# Mutating a nanobody against a Toprim domain-containing protein

The target was a Toprim domain-containing protein from Bacillota, possibly a single domain of it.

Target sequence: MGGKVIIVEGKTDAERLKSILAEPVTFVLTHGTPGPRALEAIEALRADEVYVFVDADFSGERIRRAVAEALPEARHLFTRKMYREIATTPLVHLAEVLMRAHFAVDLKAVRRAVEAEAEADPELRQALRRLYVRERRKPR

Starting nanobody (VHH) sequence: QVQLQESGGGLVQAGGSLRLSCAASGSTADALYMTWYRQAPGKQREWVATMLAIGVTFYASSVEGRFTLSRDNAKNTVYLQMNSLKPEDTAVYYCNLLIGKTDYWGQGTQVTVSS

The site was mostly helical. It combined nonpolar target residues such as V92, M99, V110 and V114 with charged ones such as E96, R111 and E117, beside a loop carrying R80, M82 and Y83. Numbering runs sequentially along each chain and follows no antibody scheme.

All structures and binding outcomes here came from computation, and none was measured. In each round, a script mutated the incumbent, meaning the best design so far.

## Round 1: F58E

The binder's F58, in CDR2, lay against target V110, R111 and V114. Replacing it with glutamate was computed to be highly unfavorable, and the nanobody could no longer be placed reliably. A carboxylate might pair with an arginine, but it probably could not replace a ring covering two valines.

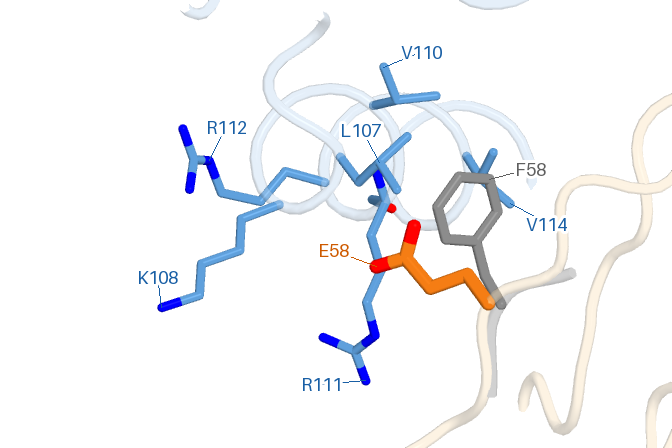
F58E overlaid on the incumbent's pose near target V110, R111 and V114, with the old side chain gray, the new one orange and target residues blue. Here and below, any dashes link polar atoms that lie close in one sampled model; the text goes by what most predictions agree on, which may be fewer bonds.

## Round 2: Y33L/A53S

In CDR1, Y33 touched target V92 and hydrogen-bonded to E117, while CDR2's A53 only grazed target R80 and E96. With Y33L/A53S, the modelled interface deteriorated sharply, leaving no trustworthy binding orientation. Leucine lacks tyrosine's hydroxyl and reach, a plausible cost, although the serine may also have contributed.

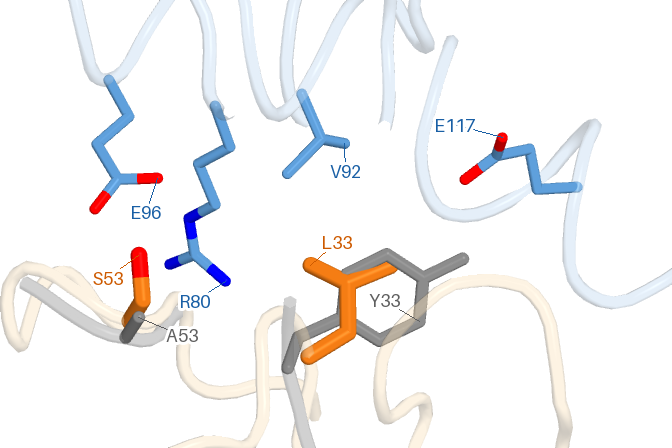
Y33L/A53S overlaid on the incumbent's pose, with target R80, V92, E96 and E117.

## Round 3: L52K/G100S

Binder L52 rested on target V92, and G100, in CDR3, brushed target M82 and Y83. The pair L52K/G100S was expected to reduce affinity greatly. No convincing complex emerged. Burying a charged lysine against valine seemed the likelier problem, but neither mutation was tested alone.

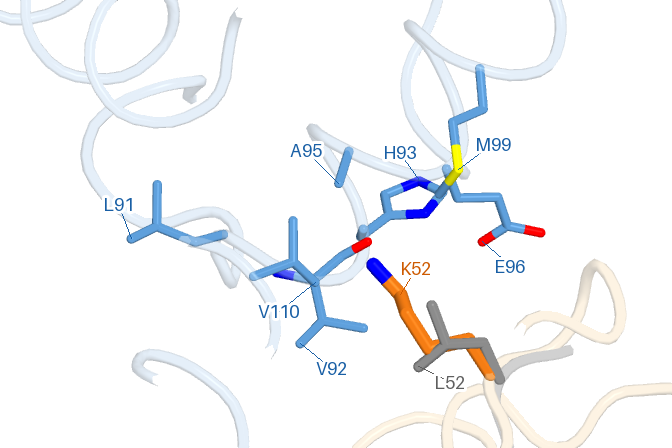
L52K superimposed on the incumbent's pose among target V92, H93, E96 and M99.

## Round 4: D30G/Y33L

Binder D30 contacted target M82 and made a backbone hydrogen bond to R80. Its mutation to glycine accompanied Y33L, at the position facing target V92 and E117. The combination was computed to be strongly unfavorable, with the binder's position unresolved. A second loss involving Y33L suggested that the tyrosine mattered, though glycine could also have loosened CDR1.

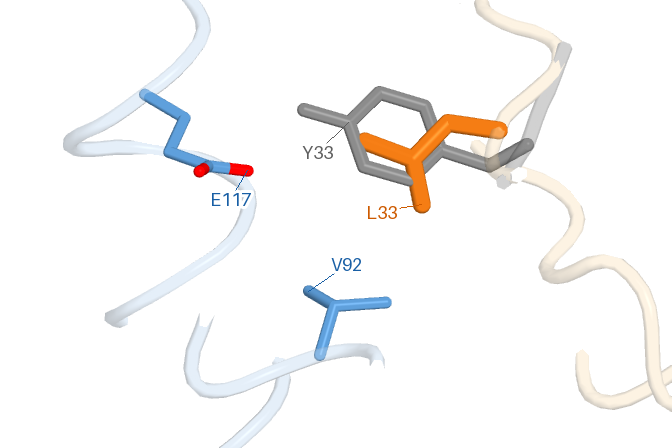
Y33L in the incumbent's pose beside target V92 and E117.

## Round 5: A31Y/Y59D

Both binder residues made backbone hydrogen bonds, A31 to target R80 and Y59 to target R111. The modelled interface deteriorated severely under A31Y/Y59D, and no contacts could be assigned with confidence. Backbone bonds depend on local shape, which either the added bulk or the lost aromatic ring might have disturbed.

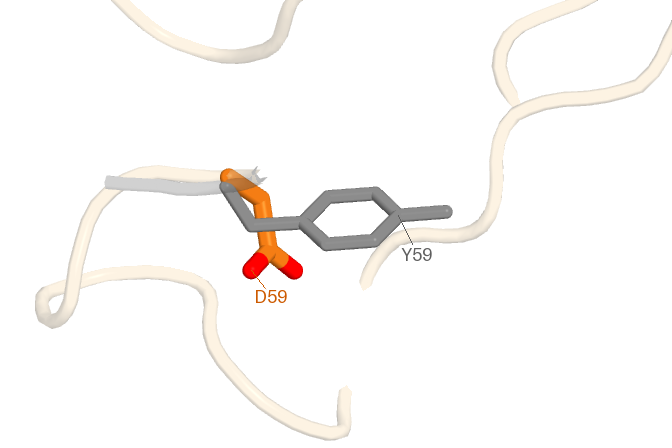
Y59D overlaid on the incumbent's pose, with no target residue near enough to draw.

## Round 6: L98R/K101P

Neither L98 nor K101, both in CDR3, had a consistent contact with the target. L98R/K101P was computed to be favorable, and this variant became the incumbent.

The binder's new R98 formed a salt bridge with target E117, although it also approached the positive target R125. Binder P101 grazed target R129, and framework W105 gained a contact with target P122. The charge pair offered a likely explanation, but proline may also have helped by stiffening the loop.

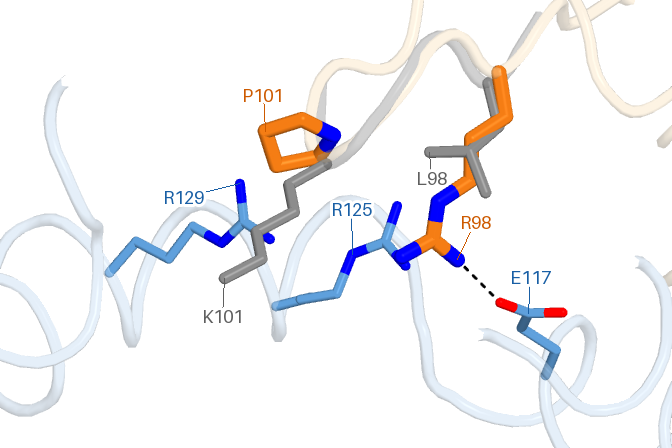
L98R/K101P with target E117, R125 and R129.

## Round 7: D103E

CDR3's D103 already formed a salt bridge with target R125, and D103E lengthened it by one methylene group. This mutation was expected to enhance affinity and was carried forward.

Binder E103 bridged to both target R125 and R129, and binder R98 no longer sat close to R125. The extra reach apparently served the basic patch well enough to outweigh a new proximity to the acidic target E117.

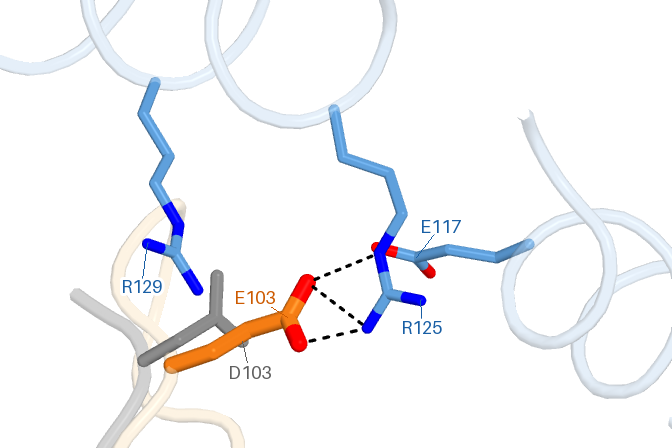
D103E alongside target E117, R125 and R129.

## Round 8: T102V/E103D

T102V altered a binder residue that skimmed target V133, while E103D shortened the one bridging target R125 and R129. The modelled interface deteriorated, so the incumbent stood.

Binder V102 found no stable partner, D103 kept only the bridge to target R125, and binder R98 again lay near that arginine. This reversal agreed with round 7 in favoring the longer acid, leaving valine's own effect unknown.

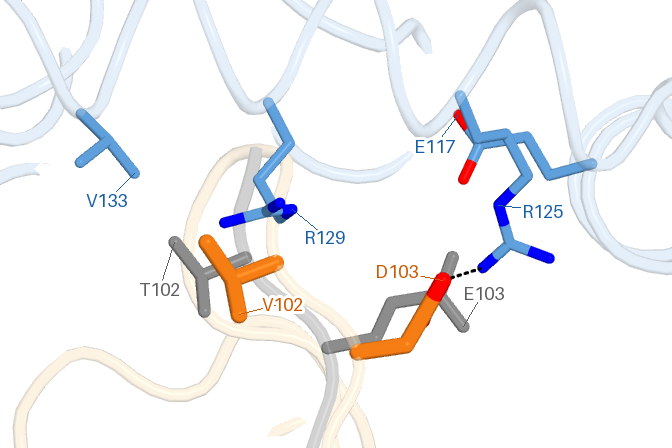
T102V/E103D with target E117, R125, R129 and V133.

## Round 9: F58P/Y59F

In the incumbent, F58 covered target L107, V110 and R111, and binder Y59 made its backbone bond to R111. A large reduction in affinity was expected from F58P/Y59F, for which no dependable arrangement was found. Proline was the stronger suspect, since it removes the aromatic ring and constrains the backbone, whereas Y59F removes only a hydroxyl.

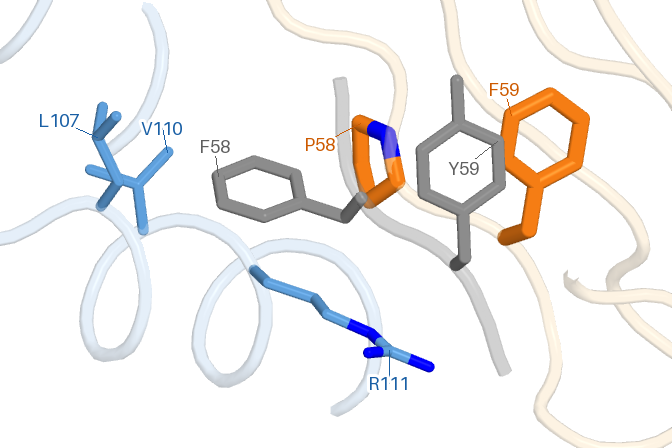
F58P/Y59F superimposed on the incumbent's pose near target L107, V110 and R111.

## Round 10: I54L/G100N

CDR2's I54 nestled against target E96, M99 and R100, while binder G100 lightly touched target M82 and Y83. Together, I54L and G100N were computed to be very unfavorable. The binding geometry became uncertain, so contacts could not explain the loss. Either leucine's different branching or asparagine's added bulk could have been responsible.

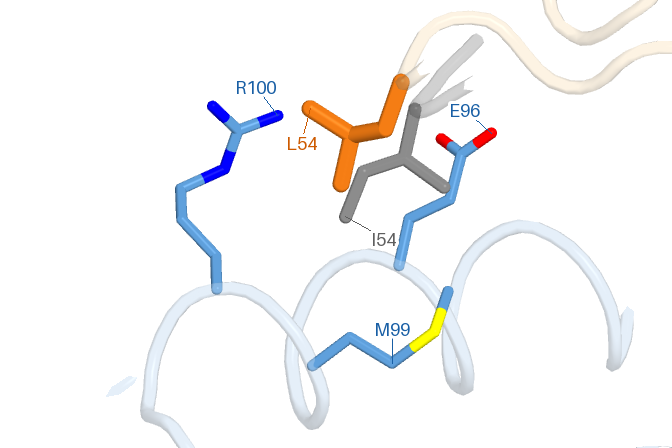
I54L in the incumbent's pose with target E96, M99 and R100.

## Round 11: V56I/N96V

Binder V56 sat against target M99 and L107, and binder N96 just reached target R125. V56I/N96V was expected to reduce affinity and was not kept.

Binder I56 retained only target M99, and binder V96 had no lasting contact. Elsewhere, binder A53 and I54 gained backbone hydrogen bonds to target E96, while binder L32 lost target Y83. The new bonds may have been too little to repay the lost packing.

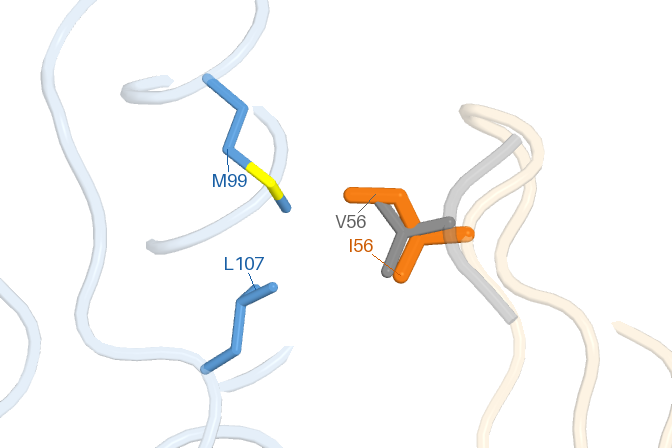
V56I beside target M99 and L107.

## Round 12: V56M

The same binder valine, facing target M99 and L107, was next changed alone to methionine. Here the modelled interface deteriorated greatly.

M56 touched both partners, but the nanobody shifted, separating its L32 from target P90 and its F58 from target L107. Together with round 11, this suggested little room for anything larger than valine.

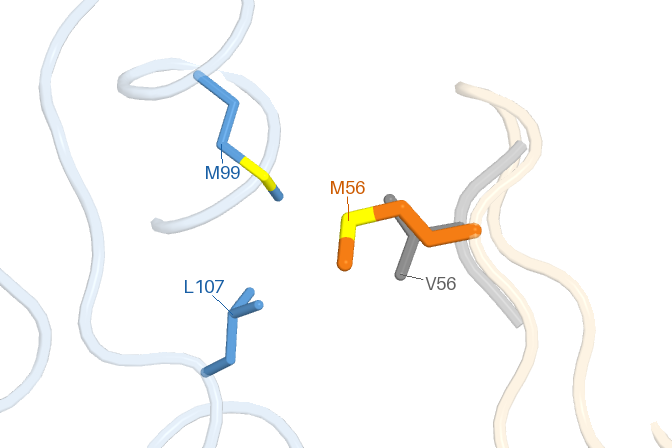
V56M with target M99 and L107.

## Round 13: A53R/E103K

Binder A53 had marginal contact with target R80, E96 and R100, while binder E103 paired with target R125 and R129. Making both positions positive was computed to be highly unfavorable.

The nanobody moved. Its R53 formed a salt bridge with target E96 but lay near target R80 and R100, and its K103 had a hydrogen bond to the backbone of target E117 in place of the former bridges. Repulsion and lost charge pairing probably both played a part.

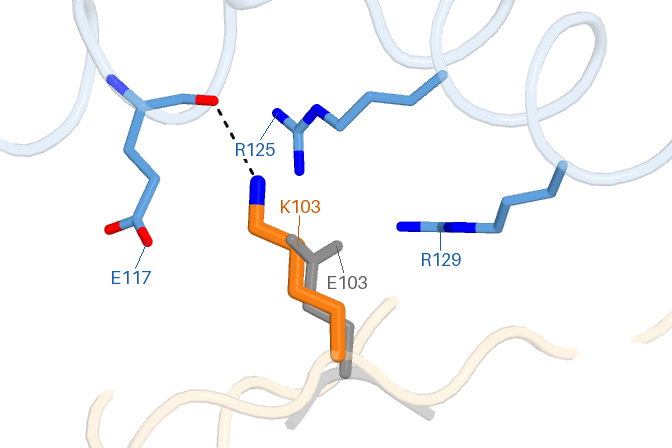
E103K near target E117, R125 and R129.

## Round 14: A31D/I54E

This round put acids at binder A31, backbone-bonded to target R80, and binder I54, which leaned on target E96, M99 and R100. Affinity was expected to fall, and the incumbent remained.

Binder D31 formed a salt bridge with target R80, as did binder E54 with target R100, yet both acids approached target E96. Binder D30 lost its contacts with target R80 and M82, binder L32 left target Y83, and binder R98 neared target R125. As in round 13, this mixed-charge patch seemed to offer a repelling neighbor along with each partner.

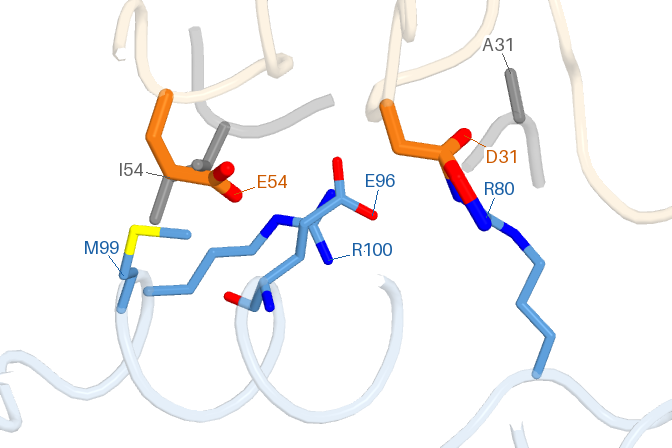
A31D/I54E among target R80, E96, M99 and R100.

## Round 15: T50N/P101T

Binder T50 contacted target V114, and binder P101 by now rested on target Y132 and V133. T50N/P101T caused a steep deterioration of the modelled interface, with no credible placement. Asparagine lacks threonine's methyl group for packing against valine, and removing proline may have relaxed CDR3. The two effects could not be separated.

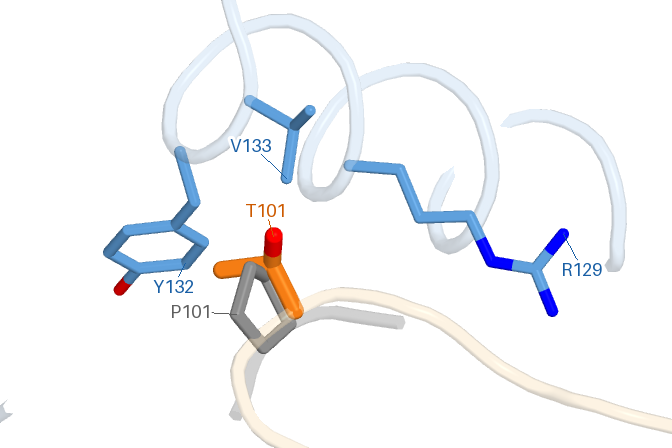
P101T overlaid on the incumbent's pose near target R129, Y132 and V133.

## Round 16: T50K/G100A

Binder T50, against target V114, became lysine, while binder G100, at the edge of target M82 and Y83, became alanine. The result was computed to be strongly unfavorable, and the complex was poorly defined. A long, charged side chain plausibly fitted badly against the valine, though alanine's share was unknown.

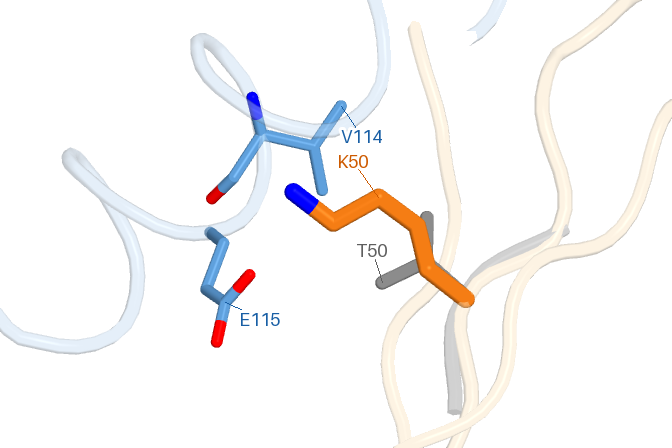
T50K superimposed on the incumbent's pose beside target V114 and E115.

## Round 17: L52I/G100D

L52I changed the branching of the binder residue on target V92, and G100D placed an acid where glycine had skimmed target M82 and Y83. The modelled interface improved, making this the new incumbent.

Binder I52 still touched target V92. Binder D100 lay against target M82 and Y83, hydrogen-bonded to Y83 and formed a salt bridge with target R129. Binder Y33 gained packing on target V114 and E117, while contacts from binder D30, A31 and L32 to target M82, R80 and Y83, respectively, were lost.

Aspartate's new interactions were a plausible source of the gain, but it was never isolated from L52I. The serine, asparagine and alanine tried there lacked its charge, and each also came with a different second mutation.

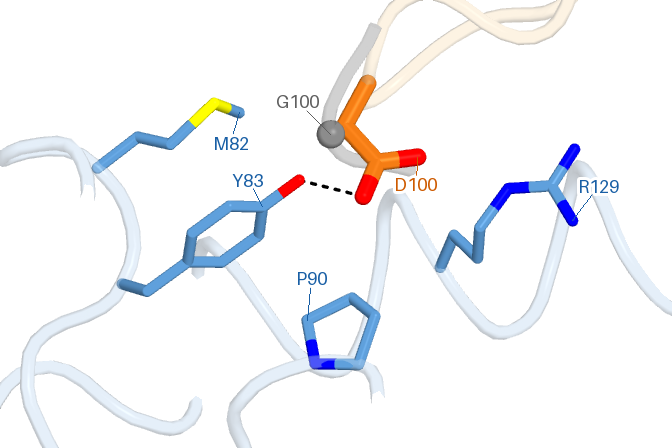
G100D with target M82, Y83, P90 and R129.

## Round 18: F58N

Binder F58, lying across target V110, R111 and V114, was changed to asparagine. This was expected to reduce affinity drastically, and the incumbent was retained. No reliable bound orientation remained. Since a neutral polar residue fared poorly here, as glutamate had, loss of the large nonpolar ring was the likely common cause.

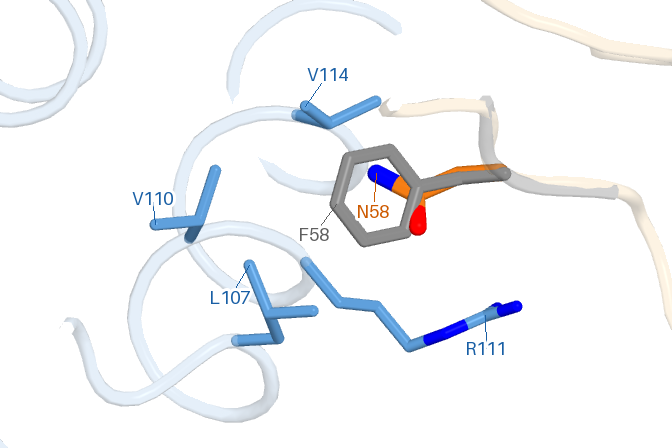
F58N in the incumbent's pose with target L107, V110, R111 and V114.

## The final design

The best design came from round 17 and carried L52I/L98R/G100D/K101P/D103E. It was computed to be far more favorable than the start, with a confidently predicted interface.

Final sequence: QVQLQESGGGLVQAGGSLRLSCAASGSTADALYMTWYRQAPGKQREWVATMIAIGVTFYASSVEGRFTLSRDNAKNTVYLQMNSLKPEDTAVYYCNLRIDPTEYWGQGTQVTVSS

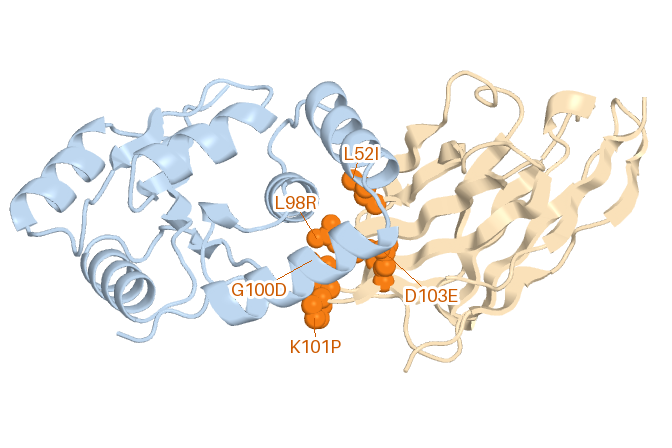
The whole final complex, with the target pale blue, the binder pale orange and side chains that differ from the start as orange spheres.

## What this target wants from a binder

The predictions favored closely fitted, uncharged side chains over the target's nonpolar helical surface. The clearest cases were the binder's aromatic F58, over target V110, R111 and V114, and its compact V56. Paired mutations gave weaker support for keeping binder Y33, T50 and I54, with leucine or isoleucine at 52. Binder L32, Y37, W47 and W105 also made contacts but were never varied.

In CDR3, the predictions favored matched charges: arginine at 98 for target E117, aspartate at 100 for target Y83 and R129, and glutamate at 103, long enough to reach target R125 and R129. Proline at 101 accompanied these, and only the glutamate's benefit was shown alone.

The changes they disfavored were polar or charged residues facing the target's valines, extra bulk at binder position 56, a positive residue at 103, and new charges beside target R80, E96 and R100, where each salt bridge came with a like-charged neighbor.